# Minibinder variants against diphthamide biosynthesis protein 3

A tyrosine in a loop near the N-terminus of eukaryotic diphthamide biosynthesis protein 3 marks the site examined here. Beside it lie a run of acidic residues and a proline-bearing loop, all facing an 84-residue helical minibinder. Every structure and outcome below is a computed prediction, and none comes from experiment.

Target sequence: MSSYDEVDLEDMEWNAELGAFTYQCPCGDLFQISPEELRAGEEIGHCPSCSLVITVVYEPEDLKTLIPEGF

Starting binder sequence: NKLRKILKIMKSKDKKLIIRQAKIAFQQSINLFERLIKRDLRALQHLSPGSHEAHLRRFRIRMRRERIERRRRLFRRVVRRALA

Modelled complex:
């Protein structure tokens, strides 16, 4: 099914506590996608509290610049 | 996203080319986001204000406006660096 929104990875916020990129969900929680998922080629960010998903748009080189060291 | 790519190639010595390419990238992003915002605004005219669907569309509009403003700030930064 189609995603609720398409969001560039650079527009997401890094959350070190969660170890994931986050983006505001209209349900009040956060869409999430982890560096591990991104490296595996995943493009879908899920909300842990609702059924909405977003498509995360990125290029492989974005992973080298946007992911903090150690993750 | 195209603005980020321009920053990556900002080793160019031609100020006018850098600014021109940044303006084009900025305008393309803004045009897309504004078109999508208008689509949601149009749909809202036919929805009950308290409906779940109206909430989803209004939330998306707010987030897209924030993305537009972020792109505008980046564009200004690119121009400032090119002129420095």
């Amino acid at each position: 099914m189609s995603s609720y929104d398409e969001v560039d990875l650079e527009d997401m916020e890094w959350n070190a506590e969660l170890g994931a990129f986050t983006y505001q969900c209209p349900c009040g929680d956060l869409f999430q996608i982890s560096p591990e998922e991104l490296r595996a080629g995943e493009e879908i960010g899920h909300c842990p509290s609702c059924s909405l998903v977003i498509t995360v748009v990125y290029e492989p080189e974005d992973l080298k610049t946007l992911i903090p060291e150690g993750f | 996203n195209k603005l980020r790519k321009i920053l990556k190639i900002m080793k160019s010595k031609d100020k006018k080319l850098i600014i021109r390419q940044a303006k084009i990238a900025f305008q393309q992003s803004i045009n897309l986001f504004e078109r999508l915002i208008k689509r949601d605004l149009r749909a809202l005219q036919h929805l009950s204000p308290g409906s779940h669907e109206a909430h989803l569309r209004r939330f998306r509009i707010r987030m897209r406006r924030e993305r537009i403003e972020r792109r505008r700030r980046l564009f200004r930064r690119v121009v400032r660096r090119a002129l420095a």

Most of the starting interface comes from binder helix 3. Its H55, L56, F59, R60 and M63 gather around target Y4 and the stretch from Y23 to P26, while its R64, R67, R70 and R71 face target D5, D8 and D11. Binder N1 and R4 reach target E10. Each round changes the working design, meaning the highest-ranked variant so far, and is judged against it.

## Round 1: R67W

The R67W variant's engagement with the target is predicted to fade sharply. Binder R67, in helix 3, forms salt bridges with target D8 and D11 and hydrogen bonds to the backbone of E6. The variant has no reliable bound arrangement, plausibly because a bulky, neutral indole cannot pair with those carboxylates. The change is dropped.

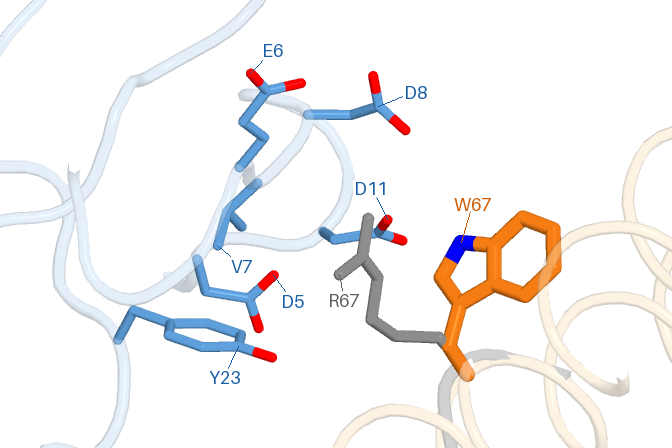
R67W overlaid on the earlier pose, with the old side chain gray, the new one orange, and target D5, E6, V7, D8, D11 and Y23 blue. Each close-up shows one of several predicted models, with close polar atoms joined by dashes; the discussion ignores those that don't recur across predictions.

## Round 2: L56I+F59R+R71L

As a result of L56I+F59R+R71L, much of the predicted affinity is lost, and the set is discarded. In the working design, these helix 3 residues all meet the target: L56 rests against Y4 and P26, F59 covers Q24, C25 and P26, and R71 pairs with D8 and D11. The variant sits differently, with I56 lacking a stable partner, R59 pairing with target E6 and L71 lying against target P26. The rearrangement cannot be assigned to any single change.

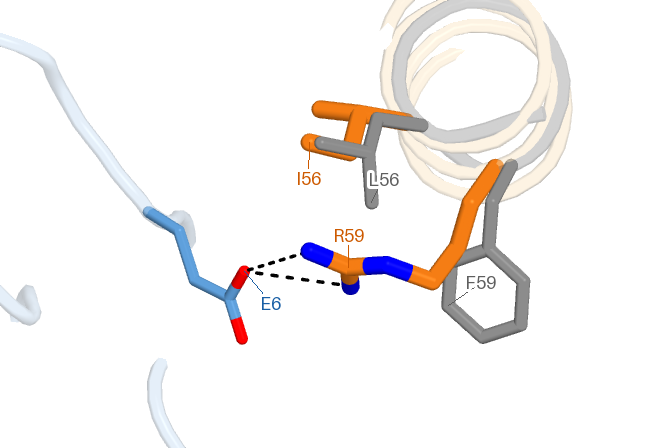
F59R and L56I near target E6, with the old binder overlaid on the new pose.

## Round 3: R64N

With R64N present, the binder's hold is expected to loosen greatly. Binder R64, in helix 3, forms a salt bridge with target D5, whereas the variant cannot be placed with confidence. Asparagine is shorter and uncharged, so it probably cannot replace that pairing. R64 stays.

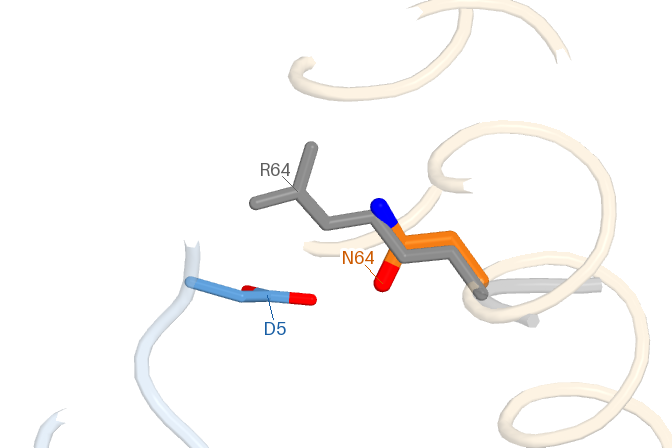
R64N overlaid on the earlier pose beside target D5.

## Round 4: F59I+R70P+R71V

Relative to the working design, F59I+R70P+R71V is predicted to bind far worse and is not kept. The set removes the ring lying on target Q24 to P26, along with arginines that pair with target D8 and D11, and no dependable pose results. Proline may also distort helix 3, though the individual effects are not separated.

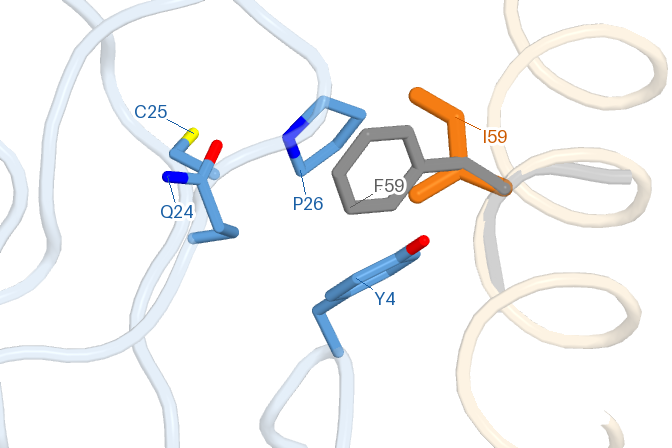
F59I overlaid on the earlier pose with target Y4, Q24, C25 and P26.

## Round 5: R60L

The R60L variant's modelled engagement falls steeply. Binder R60, in helix 3, lies against target Y4 and D5 and hydrogen bonds with Y4, including to its backbone. With leucine, the binder's placement becomes uncertain. A nonpolar side chain can supply neither a hydrogen bond nor a positive charge near D5, which may explain the loss. R60 is retained.

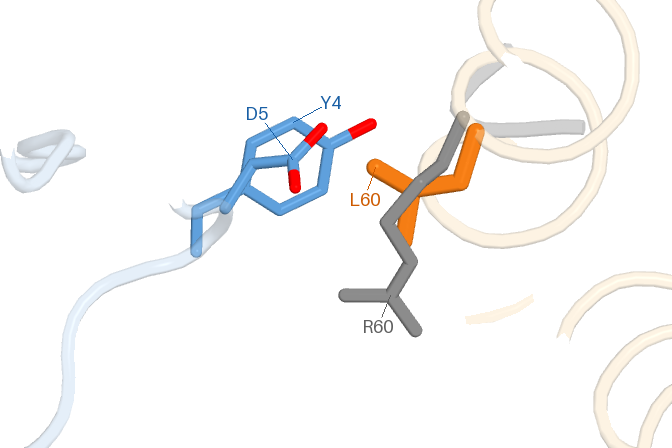
R60L overlaid on the earlier pose with target Y4 and D5.

## Round 6: K2L

As a result of K2L, predicted affinity is gained. Binder K2, at the start of helix 1, has no persistent target contact, while L2 hydrogen bonds through its backbone to target E10. Binder L3 does likewise, N1 exchanges target E10 for D62, and R4 gains a salt bridge with D62. Because the new bond at position 2 uses the main chain, leucine may act indirectly by settling the start of the helix. K2L enters the working design.

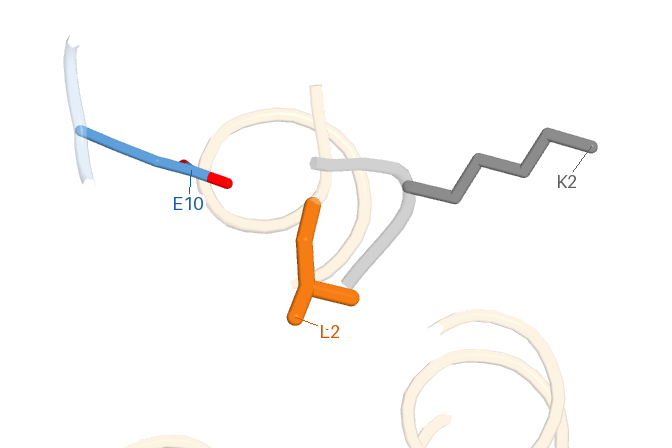
K2L beside target E10.

## Round 7: N1Y+L2F+F59D

With N1Y+L2F+F59D in place, the computed hold loosens severely, and the set is rejected. Binder position 1 trades its hydrogen bond to target D62 for a backbone bond to E10, and F2 preserves the backbone bond made by L2. Binder D59 still touches target P26 but no longer Q24 or C25. Replacing a broad ring with a small acid against an acidic target is a likely cost, although the N-terminal changes may contribute.

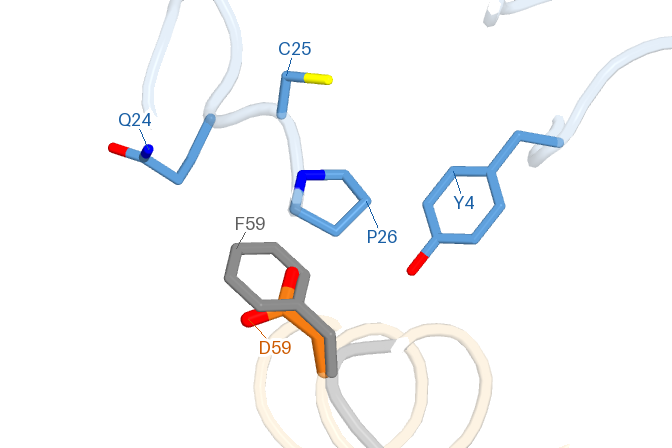
F59D with target Y4, Q24, C25 and P26.

## Round 8: R60E

Compared with the working design, R60E is expected to bind much more weakly. The arginine's packing and hydrogen bonding at target Y4 give way to an unresolved pose. Glutamate cannot donate a side-chain hydrogen bond to the Y4 backbone, and its charge may repel target D5. The change is set aside.

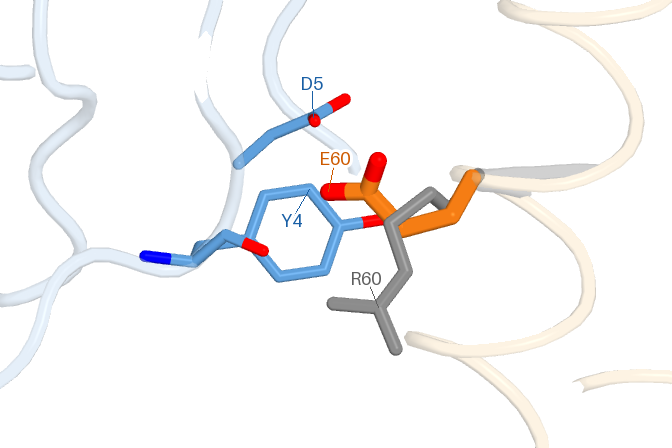
R60E overlaid on the earlier pose with target Y4 and D5.

## Round 9: R60Y

The R60Y variant's engagement is predicted to weaken greatly, so the working design keeps R60. Tyrosine offers a flat surface and a hydroxyl, yet no trustworthy pose emerges. Its rigid, neutral side chain apparently cannot reproduce the way arginine fits against target Y4 and D5.

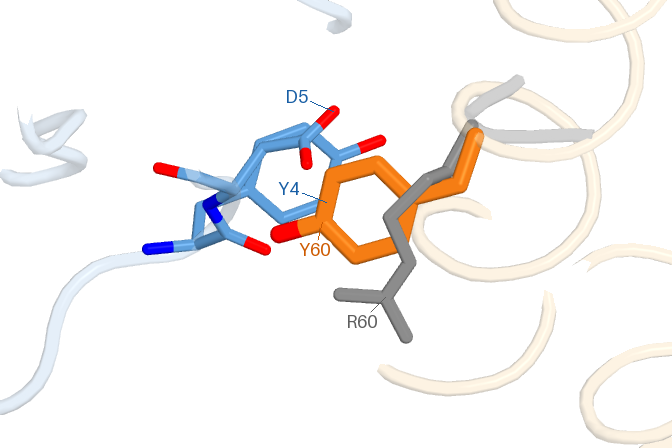
R60Y overlaid on the earlier pose with target Y4 and D5.

## Round 10: L32R

Through L32R, the binder gains modelled affinity. L32, in helix 2, makes no lasting contact with the target, but R32 forms a salt bridge with target E6. Binder R67 also gains one with target D5. A long, positive side chain appears to bring helix 2 within reach of the acidic strand. L32R is carried forward.

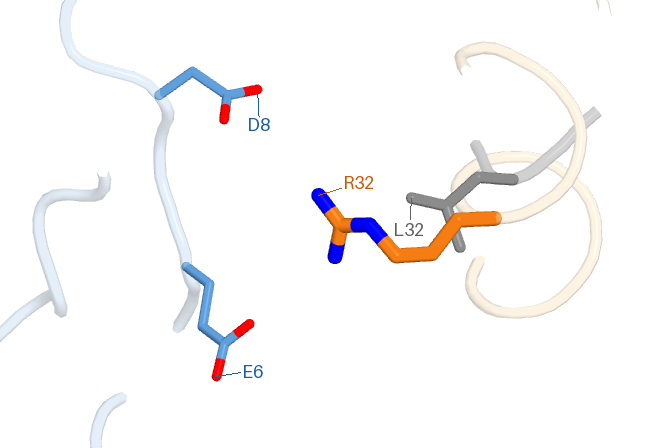
L32R with target E6 and D8.

## Round 11: F33V+R64V+R71D

When F33V+R64V+R71D is present, the hold is predicted to loosen drastically. Beforehand, binder F33 in helix 2 only grazes target D8, R64 pairs with target D5, and R71 pairs with target D8, E10 and D11. The variant has no well-defined placement. Lost salt bridges and a new carboxylate facing acids are plausible causes, but their shares are unknown. None of the changes is kept.

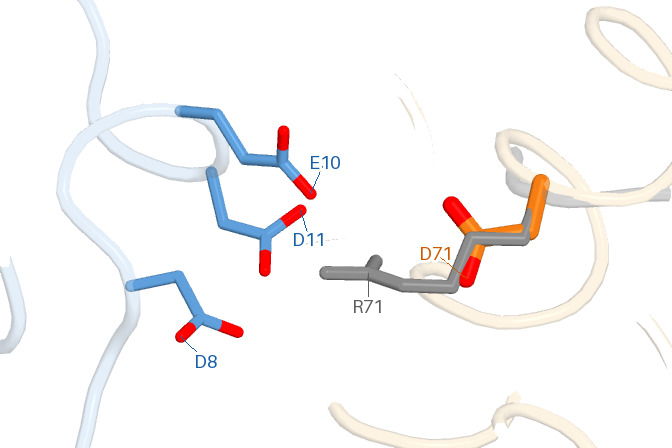
R71D overlaid on the earlier pose with target D8, E10 and D11.

## Round 12: F59R

Relative to the working design, F59R is computed to bind far worse. Binder R59 retains contact with target P26 but loses the phenylalanine's packing against Q24 and C25. Aspartate shows the same pattern in round 7, which suggests that this patch prefers a broad nonpolar face to either charge. F59 stays.

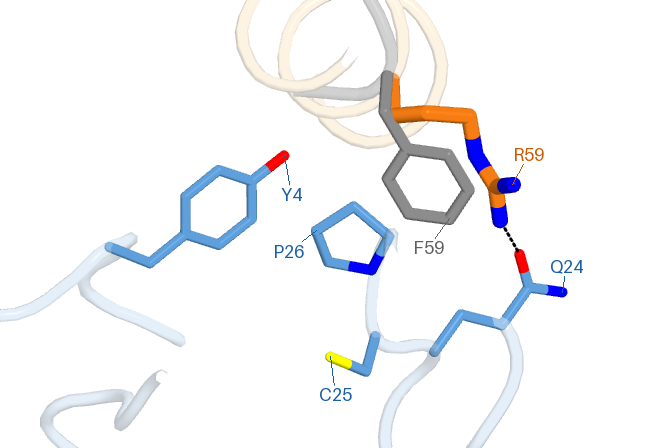
F59R with target Y4, Q24, C25 and P26.

## Round 13: N1S+F26I+V78I

The N1S+F26I+V78I variant's engagement is predicted to intensify. At the binder's N-terminus, S1 keeps the hydrogen bond to target D62 and adds a backbone bond to target E59, while L3 settles against target T65 and L66. Binder L2 loses its bond to target E10, and the salt bridges from R32 to target E6 and from R67 to target D5 disappear.

Binder positions 26 (helix 2) and 78 (helix 3) have no regular target contact before or after. The new contacts cluster near S1, but indirect effects of the isoleucines cannot be excluded. All three changes join the working design.

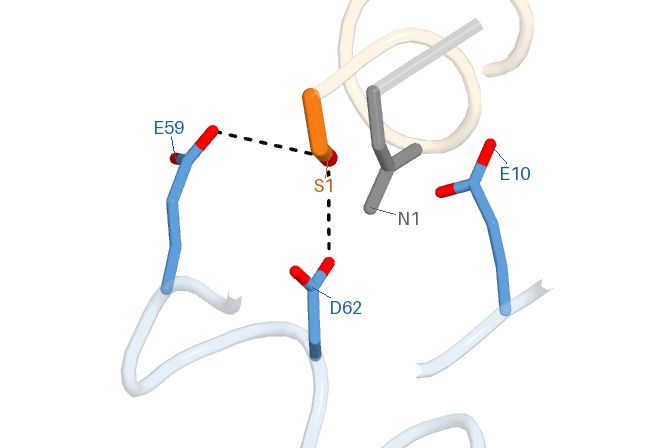
N1S with target E10, E59 and D62.

## Round 14: L2H

As a result of L2H, predicted affinity is lost. Binder L2 only brushes target E10, whereas H2 hydrogen bonds to it, and binder R67 regains target D5. However, binder S1 releases target E59, and L3 loses its bond to target E10 and its packing against T65. The new polar contact seems to come at the expense of the neighbouring residues' fit. L2 is retained.

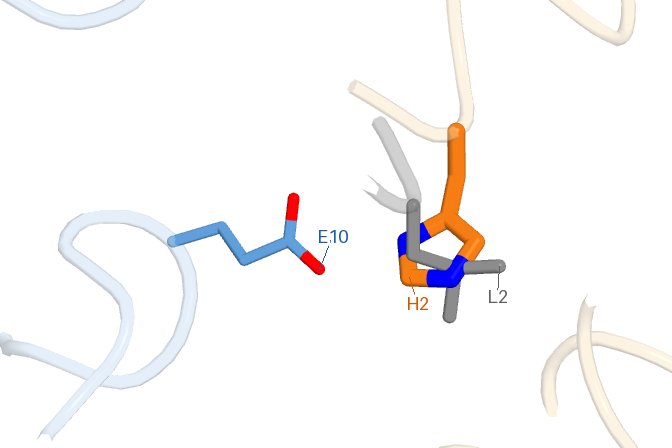
L2H beside target E10.

## Round 15: A82I

With A82I present, the binder's hold is expected to stay about the same. Neither side chain, near the end of helix 3, contacts the target consistently. Binder L2 recovers its backbone bond to target E10, while S1 leaves target E59 and L3 leaves target T65 and L66. These shifts do not explain the level outcome, and they caution against relying on any one N-terminal contact. A82 stays.

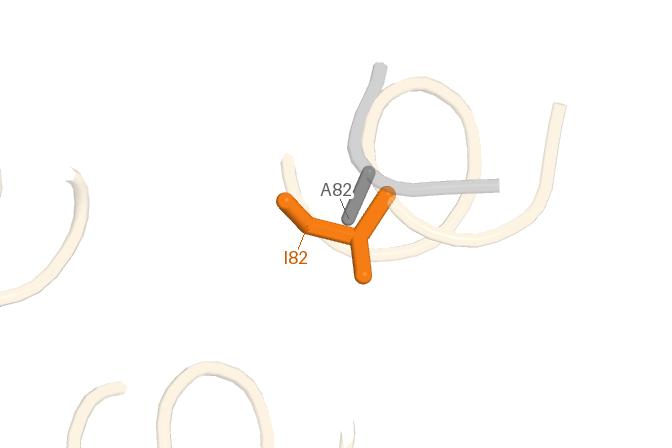
A82I, with no target residue close enough to be drawn.

## Round 16: R60Y

Relative to the working design, which has changed since round 9, R60Y is predicted to bind far worse. Binder Y60 rests against target D5 but loses the arginine's packing and hydrogen bonds with Y4. The hydrogen bonds from binder H55 to target P26, L56 to target Y4 and S1 to target E59 also vanish, although L2 regains target E10. R60 therefore appears to help seat its neighbours, and it is kept.

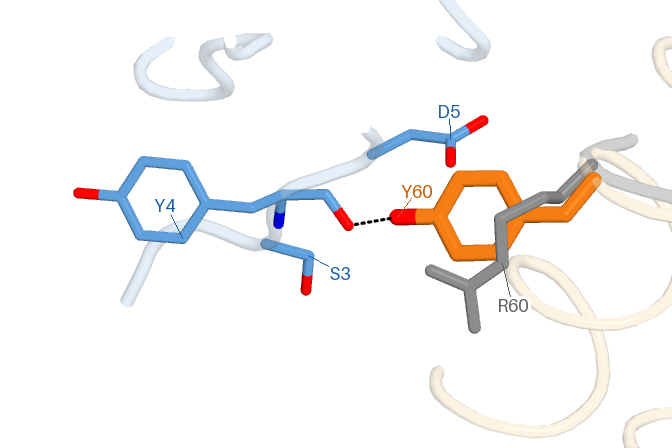
R60Y with target S3, Y4 and D5.

## Round 17: R70K

The R70K variant's modelled engagement remains roughly steady. Binder R70, in helix 3, lies against target D11 and forms a salt bridge with it. Lysine gives up the packing, preserves the bridge and adds a hydrogen bond to the backbone of target E10, suggesting that either positive side chain serves. The working design keeps R70.

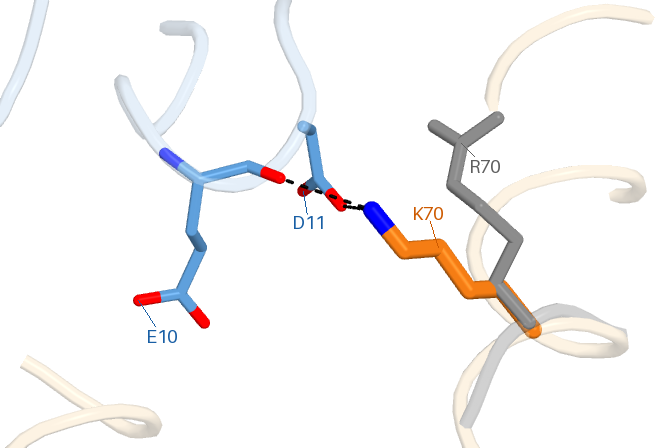
R70K with target E10 and D11.

## N1S+K2L+F26I+L32R+V78I

The highest-ranked design is the round 13 variant, which combines these changes. It is predicted to bind far better than the start, and its interface is modelled with confidence.

Final binder sequence: SLLRKILKIMKSKDKKLIIRQAKIAIQQSINRFERLIKRDLRALQHLSPGSHEAHLRRFRIRMRRERIERRRRLFRRIVRRALA

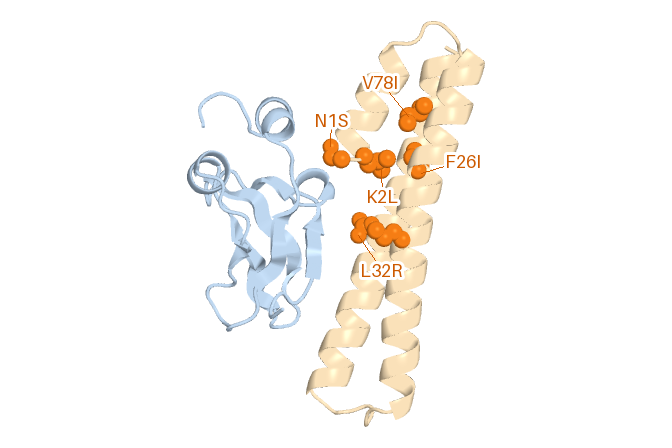
The whole final complex, with the target pale blue, the binder pale orange and side chains that differ from the start as orange spheres.

## What the target wants from a binder

The predictions favor an interface carried by binder helix 3, with arginine at position 60 against target Y4 and D5, and phenylalanine at 59 over target Q24 to P26. Binder L56 and M63 add packing, though neither is varied alone. The target's acidic stretch is best met by long, positive side chains: arginine at binder positions 64 and 67, arginine or lysine at 70, and probably arginine at 71, which is changed only in combinations. Arginine is also favored at binder position 32, where it pairs with target D8 in the final model.

At the binder's N-terminus, the predictions prefer leucine to lysine or histidine at position 2, with S1, L3 and R4 meeting the target between E59 and L66. Binder S1, I26 and I78 are supported only as a group.

The predictions disfavor neutral or acidic replacements for the helix 3 arginines, even large aromatic ones. They also disfavor charge at binder position 59, where this otherwise acidic site appears to want a nonpolar ring.